A protein surface that mixes nonpolar side chains with acidic and basic ones poses an awkward chemical problem: a binder must cover the former closely while compensating any charge that it strips of water. The target here, a bacterial SCP orthologue domain-containing protein from Actinospica acidithermotolerans, presented such a surface to a nanobody of 118 residues.

The target sequence was: MDRKELAAAVRESVRAFAQKVPGRSVELRVPPFVAVQCVEGPRHTRGTPPNIVETDAATWLALADGSLVWADAIADGRVRASGPRSDLSAFLPL

The starting nanobody sequence was: QVQLQESGGGLVQPGGSLRLSCAASGSTSSIKSIGWYRQVPGKERELVATITSSDYPYFADSARGRFTISRGNAKNTVYLQMNNLKPEDTAVYYCWSLLDWESDDETWGQGTQVTVSS

Predicted structure:
């Protein structure tokens, strides 16, 4: 998959996730391609810990299609999730 | 507006090391991701490494294990440490920054030459 195709696949699936799980309490980042706000709950405000999920393109696509389980991705260090609401396991796969 | 200035390129023997620096200036608080691309003449620019505003690194396969990316403490400078350099690492290295995830709003430096030759 070339860089354009990878970027398109990542952006499409991340945006689909945000449509499935709308909100402003978690920022999902798949650098260098895309980030969205998602998940219902209090919007992050200055002075509180942000909820951030960061992962690479291959890991995100595997989570989205169900070939990789969230718990394994966390255990292997392939997903970095910080903040009290950053567990996305209930919403995956897409 | 963000401006990027690279430094640290040069000539090095195979197996050697170089450290590239990228100084960002201007509206640097808007930078979402910053890092390095490289270009061999006649080929497309290829991503080498990036680091997000929360210090999450990304490495292309060709760089993984040999290169590291880091940020100066409280500074708008990003470093690419390149170890175990090979002739195929010869390229112009460009600092790159992303200002908006949604619109691909990006900024490029002017490039610095890295040459790995015996």
């Amino acid at each position: 998959m070339d860089r354009k195709e990878l970027a398109a696949a990542v952006r499409e699936s991340v945006r689909a996730f945000a449509q499935k799980v709308p909100g402003r309490s978690v920022e999902l980042r798949v650098p260098p391609f895309v980030a969205v706000q998602c998940v219902e709950g209090p919007r992050h405000t200055r002075g509180t810990p942000p909820n951030i999920v960061e992962t690479d393109a291959a890991t995100w696509l595997a989570l989205a299609d169900g070939s990789l389980v969230w718990a394994d991705a966390i255990a292997d260090g392939r997903v970095r999730a910080s903040g009290p609401r950053s567990d996305l396991s209930a919403f995956l796969p897409l | 507006q963000v401006q990027l200035q690279e430094s640290g390129g040069g000539l090095v023997q195979p197996g050697g090391s170089l450290r590239l620096s990228c100084a960002a200036s201007g509206s640097t608080s808007s930078i979402k991701s910053i890092g390095w691309y490289r270009q061999v003449p006649g080929k497309e620019r290829e991503l080498v490494a990036t680091i997000t505003s929360s210090d999450y690194p990304y490495f292309a396969d060709s760089a993984r294990g040999r290169f590291t990316i880091s940020r100066g403490n409280a500074k708008n400078t990003v470093y690419l440490q390149m170890n175990n350099l090979k002739p195929e690492d010869t390229a112009v290295y460009y600092c790159w920054s992303l200002l908006d995830w949604e619109s691909d709003d990006e900024t490029w430096g002017q490039g610095t030459q890295v040459t790995v030759s015996s």

Each variant was made from, and compared with, the best design at that point, termed the parent. All structures and effects came from computed models, and none was measured. Numbering runs sequentially along each chain and follows no antibody scheme.

Changing D to G at position 55, in CDR2, yielded a binder predicted to grip the target less firmly than the parent. Neither the starting design nor this variant could be placed reliably on the target, so no contact explained the cost of removing the acidic side chain.

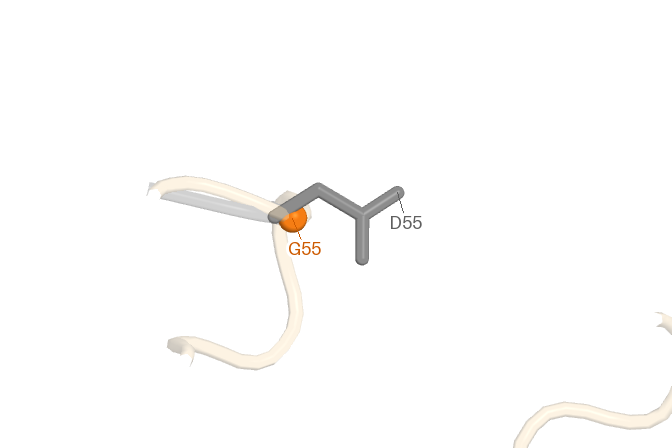
The D to G edit at position 55, with the old binder laid onto the new pose, the old side chain gray and the new one orange; target residues, blue in the close-ups, are too distant to be drawn here. Here and below, any dashes link polar atoms that lie close in one sampled model; the discussion ignores those that don't recur across predictions.

Relative to the parent, Y to N at position 58, also in CDR2, was predicted to bind worse. With a small polar amide in place of the aromatic ring, the binding mode remained unresolved, and the edit was discarded.

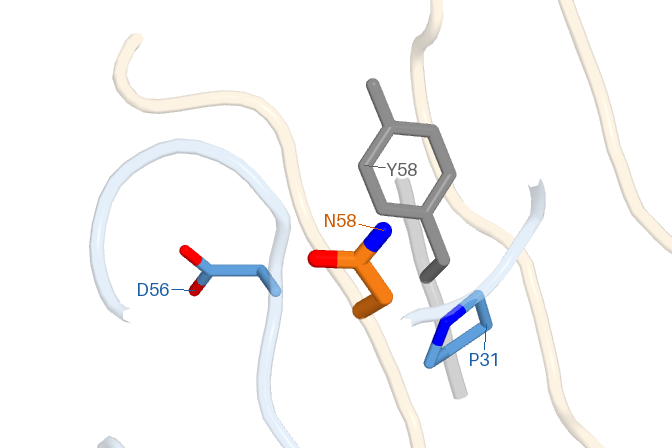
The Y to N edit at position 58, with target P31 and D56.

When introduced into CDR3, D to G at position 104 impaired modelled binding. Again there was no dependable geometry from which to read a cause, and the starting design remained the parent.

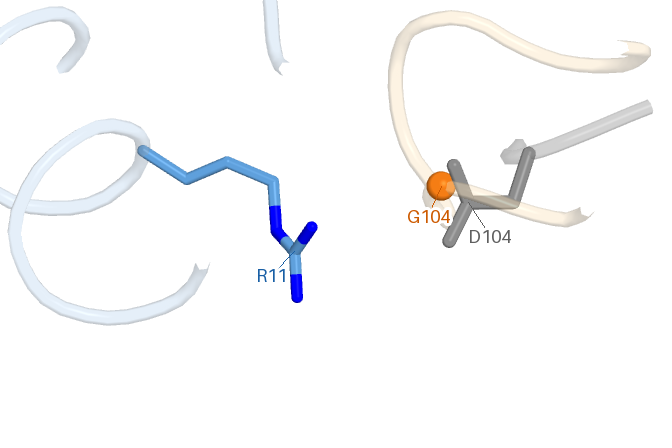
The D to G edit at position 104, with target R11.

With Y to V at position 58, the predicted grip on the target tightened greatly. A well-defined complex emerged, in which binder V58 rested against target P31 and D56. Since asparagine had not helped at this position, removing the ring was probably insufficient; a compact nonpolar side chain seemed to suit the hydrocarbon ring of the proline. This variant became the parent.

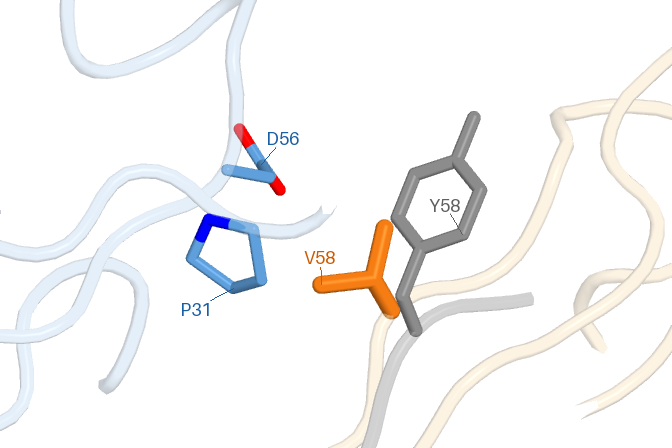
The Y to V edit at position 58, with target P31 and D56.

Once Y to W at position 56 and W to Y at position 101 were introduced together, the computed interaction weakened sharply. In the parent, binder Y56 in CDR2 lay against target P31, E54, T55 and R80 and hydrogen-bonded to the target backbone at D56 and R78. Binder W101 in CDR3 covered the target's nonpolar stretch from P31 to A35. The variant had no reliable placement although both positions remained aromatic, suggesting that ring size or shape mattered at one or both.

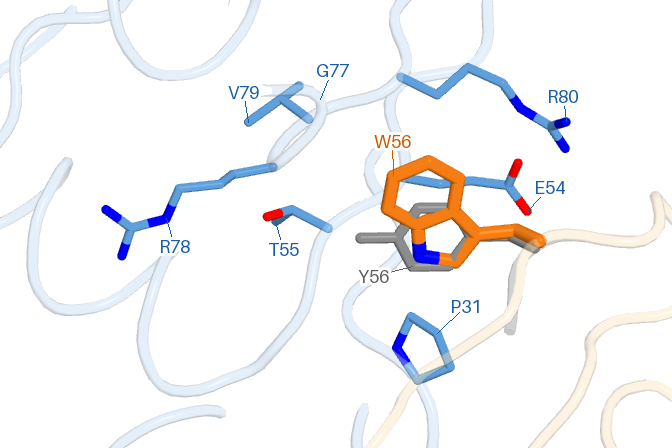
The Y to W edit at position 56, with target residues including P31, E54, T55, R78 and R80.

Changing Y to F at position 56 gave a binder expected to hold the target more firmly than the parent. Binder F56 kept the ring's contacts with target P31, E54, T55 and R80, while the hydrogen bonds to the target backbone disappeared with the hydroxyl. Those bonds may not have repaid the cost of removing the hydroxyl from water. The edit was carried forward alongside V58.

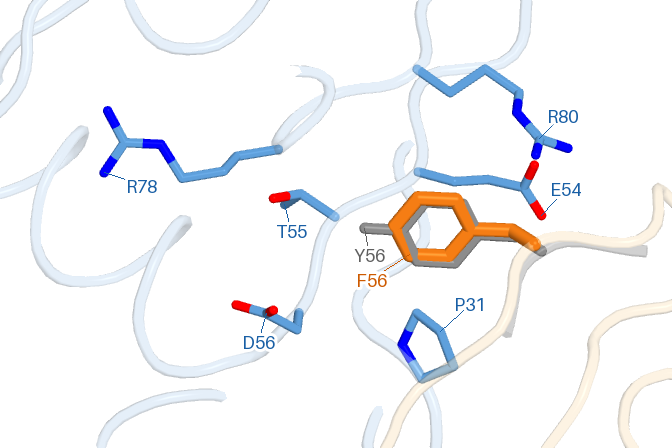
The Y to F edit at position 56, with target P31, E54, T55, D56, R78 and R80.

Compared with this parent, the combination of F to Y at position 56 and W to I at position 101 was predicted to bind worse. The nanobody also moved: its residue 56 left the patch around target P31 for M1, A9 and L61, and its residue 101 exchanged target R29 and P31 to A35 for A7 and R11. Because the earlier parent with Y56 and W101 had occupied the original site, loss of the tryptophan probably caused the move. Neither edit was kept.

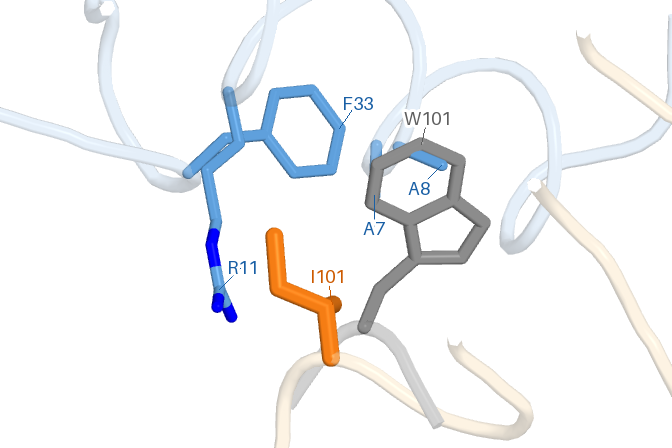
The W to I edit at position 101, with the old binder laid onto the new pose, near target A7, A8, R11 and F33.

Introducing F to Q at position 56 severely impaired predicted binding. Where the phenyl ring had fitted against target P31, E54, T55 and R80, the glutamine variant gave no trustworthy complex. A flexible polar amide was presumably a poor substitute for a flat face able to cover proline and the aliphatic portions of charged side chains.

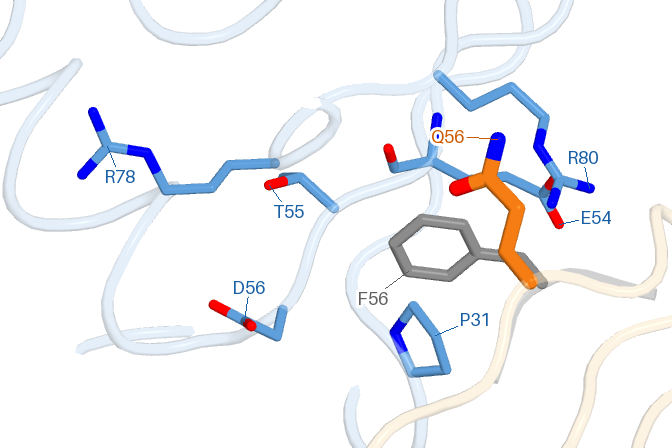
The F to Q edit at position 56, laid onto the parent's pose, with target P31, E54, T55, D56, R78 and R80.

With T to I at position 52 and V to I at position 58, the modelled grip loosened greatly. Binder T52 had touched target P31 and hydrogen-bonded to target E54, and binder V58 had met target P31 and D56; afterwards the binding mode was uncertain. The lost hydroxyl or the added bulk at either position could have been responsible, and the double edit could not distinguish them.

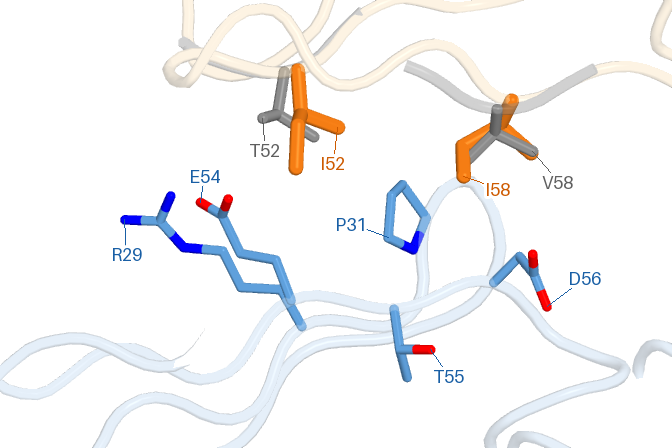
The T to I edit at position 52 and V to I edit at position 58, with target R29, P31, E54, T55 and D56.

Changing F to T at position 56 yielded a binder predicted to grip far less firmly than the parent. Threonine offered little surface to replace the ring against target P31, E54, T55 and R80, and the nanobody could no longer be positioned with confidence. Together with the glutamine result, this pointed to a preference for a six-membered aromatic ring.

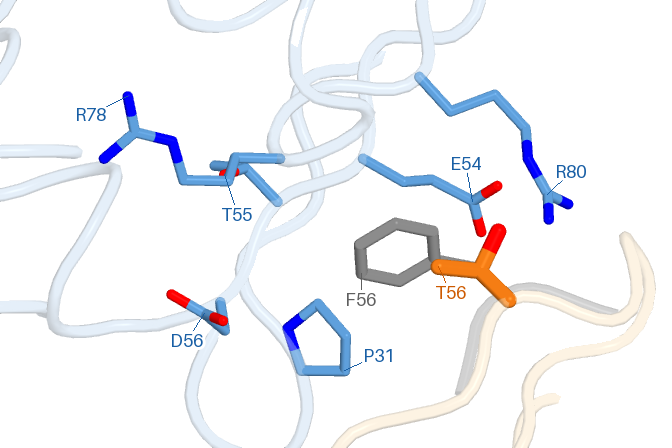
The F to T edit at position 56, laid onto the parent's pose, with target P31, E54, T55, D56, R78 and R80.

Relative to the parent, P to Q at position 57 was expected to bind worse. Binder P57 had only grazed target R80, and Q57 made no persistent contact. Nearby, target R80 lost its hydrogen bond to the backbone of binder D55 and gained one to binder S54. The proline, which was retained, may therefore have acted indirectly by restraining the shape of CDR2.

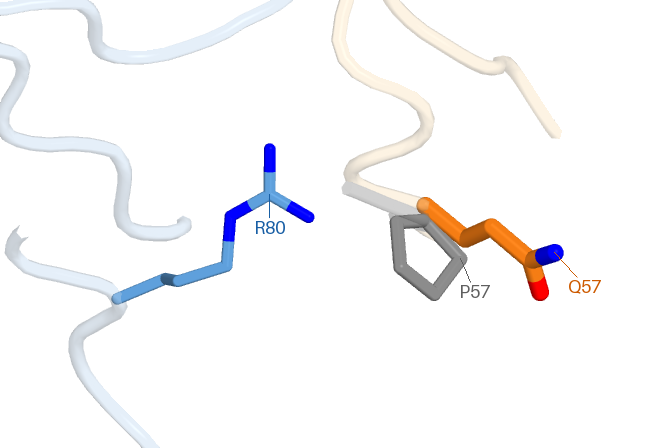
The P to Q edit at position 57, with target R80.

When introduced together, S to D at position 53 and S to T at position 54 improved predicted binding. Binder S53 had scarcely reached target R29, whereas D53 formed a salt bridge with it. Binder T54 gave up the serine's hydrogen bond to that arginine but kept the one to target E54 and the bond from its own backbone to target R80. Pairing the arginine with a carboxylate was a plausible source of the gain, although neither edit was tested alone. Both passed into the new parent.

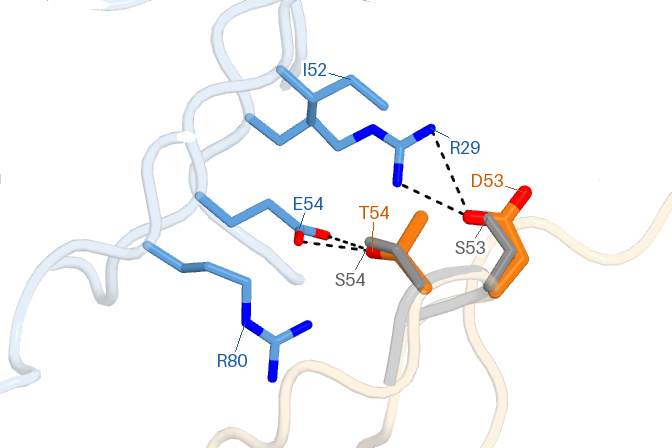
The S to D edit at position 53 and S to T edit at position 54, with target R29, I52, E54 and R80.

With T to F at position 50, the computed grip loosened markedly. Binder T50 had just brushed target P32, while F50 pressed against both P31 and P32. Binder L98 also gained contact with target P32, and binder E106 a salt bridge with target R3. However, binder E44 lost its salt bridge with target K4, and binder L47 and F56 lost contact with target P32 and P31, respectively. The large ring appeared to win its place by displacing established partners.

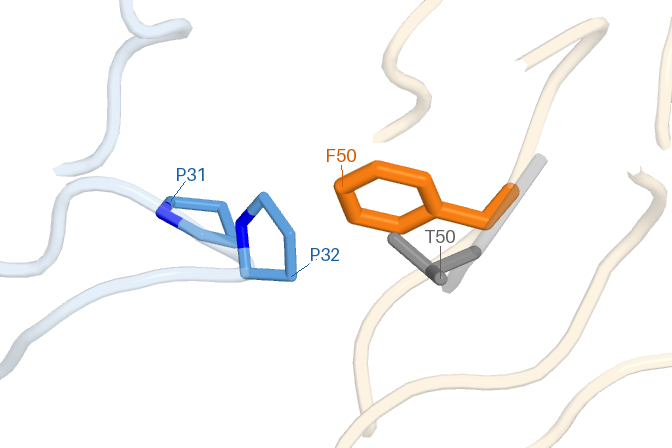
The T to F edit at position 50, with target P31 and P32.

Once V to K at position 58 was introduced, the predicted interaction weakened greatly. The valine's fit against target P31 and D56 gave way to an unresolved complex. Although lysine could in principle have paired with that aspartate, a long, charged side chain seemed ill suited to the space beside the proline.

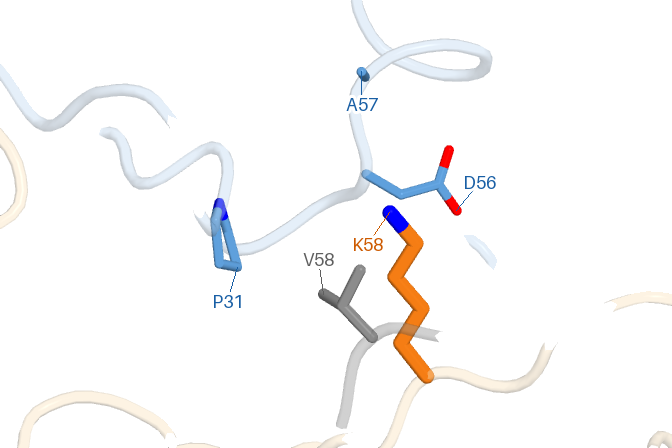
The V to K edit at position 58, with target P31, D56 and A57.

Changing T to R at position 52 produced a binder modelled to grip much less firmly than the parent. No credible arrangement replaced the threonine's contact with target P31 and hydrogen bond to target E54. Arginine was perhaps too large to exploit the glutamate, and it may also have been repelled by target R29.

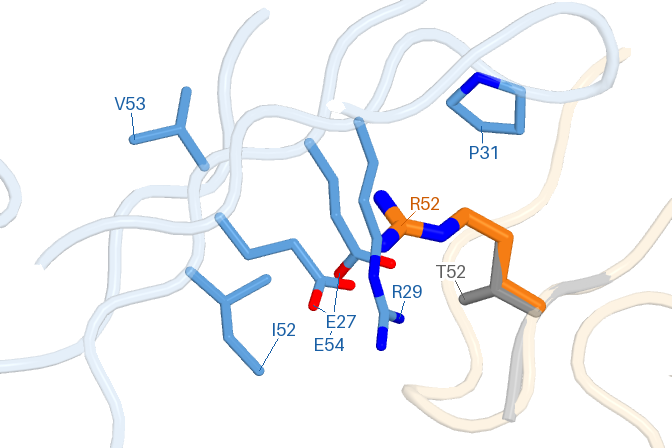
The T to R edit at position 52, laid onto the parent's pose, with target residues including E27, R29, P31 and E54.

Against the parent, T to D at position 52 combined with D to Y at position 55 was predicted to bind far worse. Binder D52 formed a salt bridge with target R29 but placed negative charge beside target E54, the threonine's former partner. Binder Y55 only skimmed target R80, without the earlier backbone hydrogen bond. Elsewhere, binder T54 gained a hydrogen bond to target R80 and binder R64 a salt bridge with target D56, while binder E44 parted from target K4 and binder F56 from target P31. Repulsion and lost contacts plausibly outweighed the new pairings, though neither edit could be blamed separately.

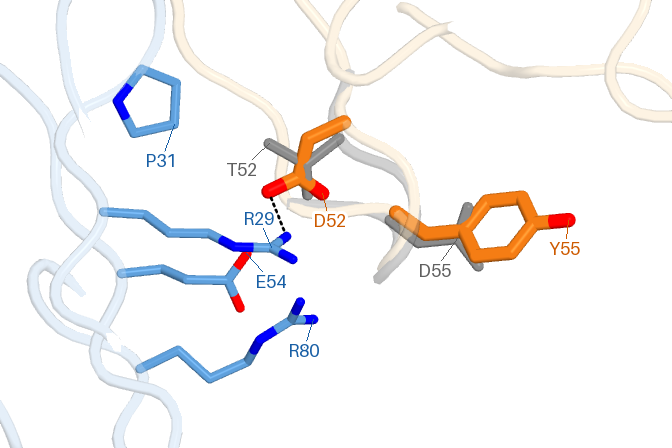
The T to D edit at position 52 and D to Y edit at position 55, with target R29, P31, E54 and R80.

When introduced into the parent, V to M at position 58 strongly impaired modelled binding. Methionine still contacted target P31 and D56, as valine had, but binder F56 lost its hold on target P31. Nonpolar character alone thus seemed insufficient, perhaps because the longer side chain crowded its neighbor off the proline that they shared.

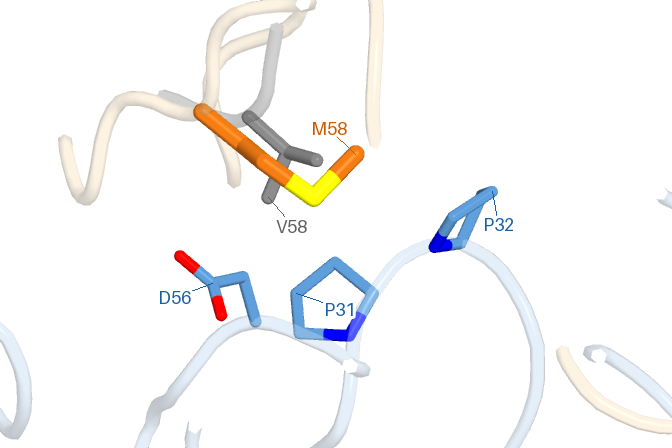
The V to M edit at position 58, with target P31, P32 and D56.

With W to T at position 101, the predicted grip slackened greatly. In this parent, binder W101 spanned target P31, P32, V34 and A35. Threonine reached only target F33 and V34, and binder L47 also lost contact with target P32. The broad indole was probably needed to cover the prolines and the adjoining strand at once.

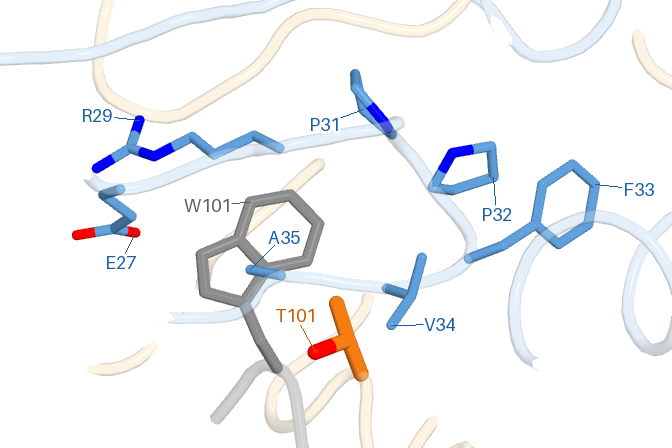
The W to T edit at position 101, with target residues including P31, P32, F33, V34 and A35.

The best design overall therefore carried four edits, all in CDR2: S to D at position 53, S to T at position 54, Y to F at position 56 and Y to V at position 58. It was predicted to bind far better than the starting nanobody, with a confidently modelled interface.

Its sequence was: QVQLQESGGGLVQPGGSLRLSCAASGSTSSIKSIGWYRQVPGKERELVATITDTDFPVFADSARGRFTISRGNAKNTVYLQMNNLKPEDTAVYYCWSLLDWESDDETWGQGTQVTVSS

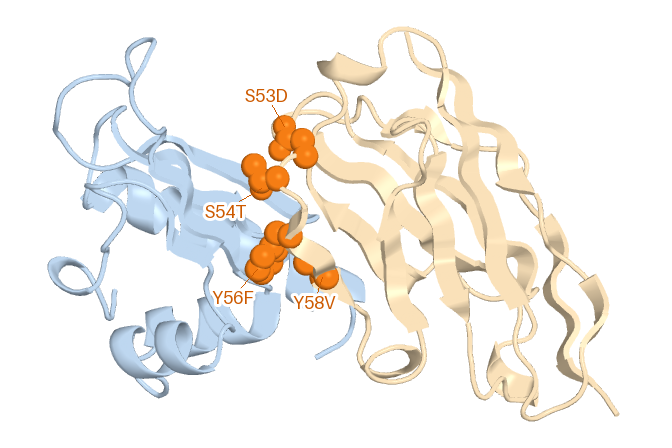
The whole final complex, with the target pale blue, the binder pale orange and the side chains that differ from the start as orange spheres.

Taken together, the predictions favored a binder that enclosed target P31 and P32 with closely fitted nonpolar side chains: a phenyl ring at position 56, a compact valine at 58 and a broad tryptophan at 101. Binder L47 and W96 also lay against target P32, and binder E44 paired with target K4, although these positions were never edited. At the charged edge of this patch, the favored arrangement had threonines at 52 and 54 bonding to target E54, an aspartate at 53 facing target R29, and the backbone of 54 and 55 engaging target R80, with proline kept at 57. The predictions disfavored a bulky ring at 50, polar nonaromatic residues at 56, long or polar side chains at 58, smaller residues at 101 and, in the variants tried, charge at 52. Additional contacts were not favored when they came at the expense of the existing fit around the target's two prolines.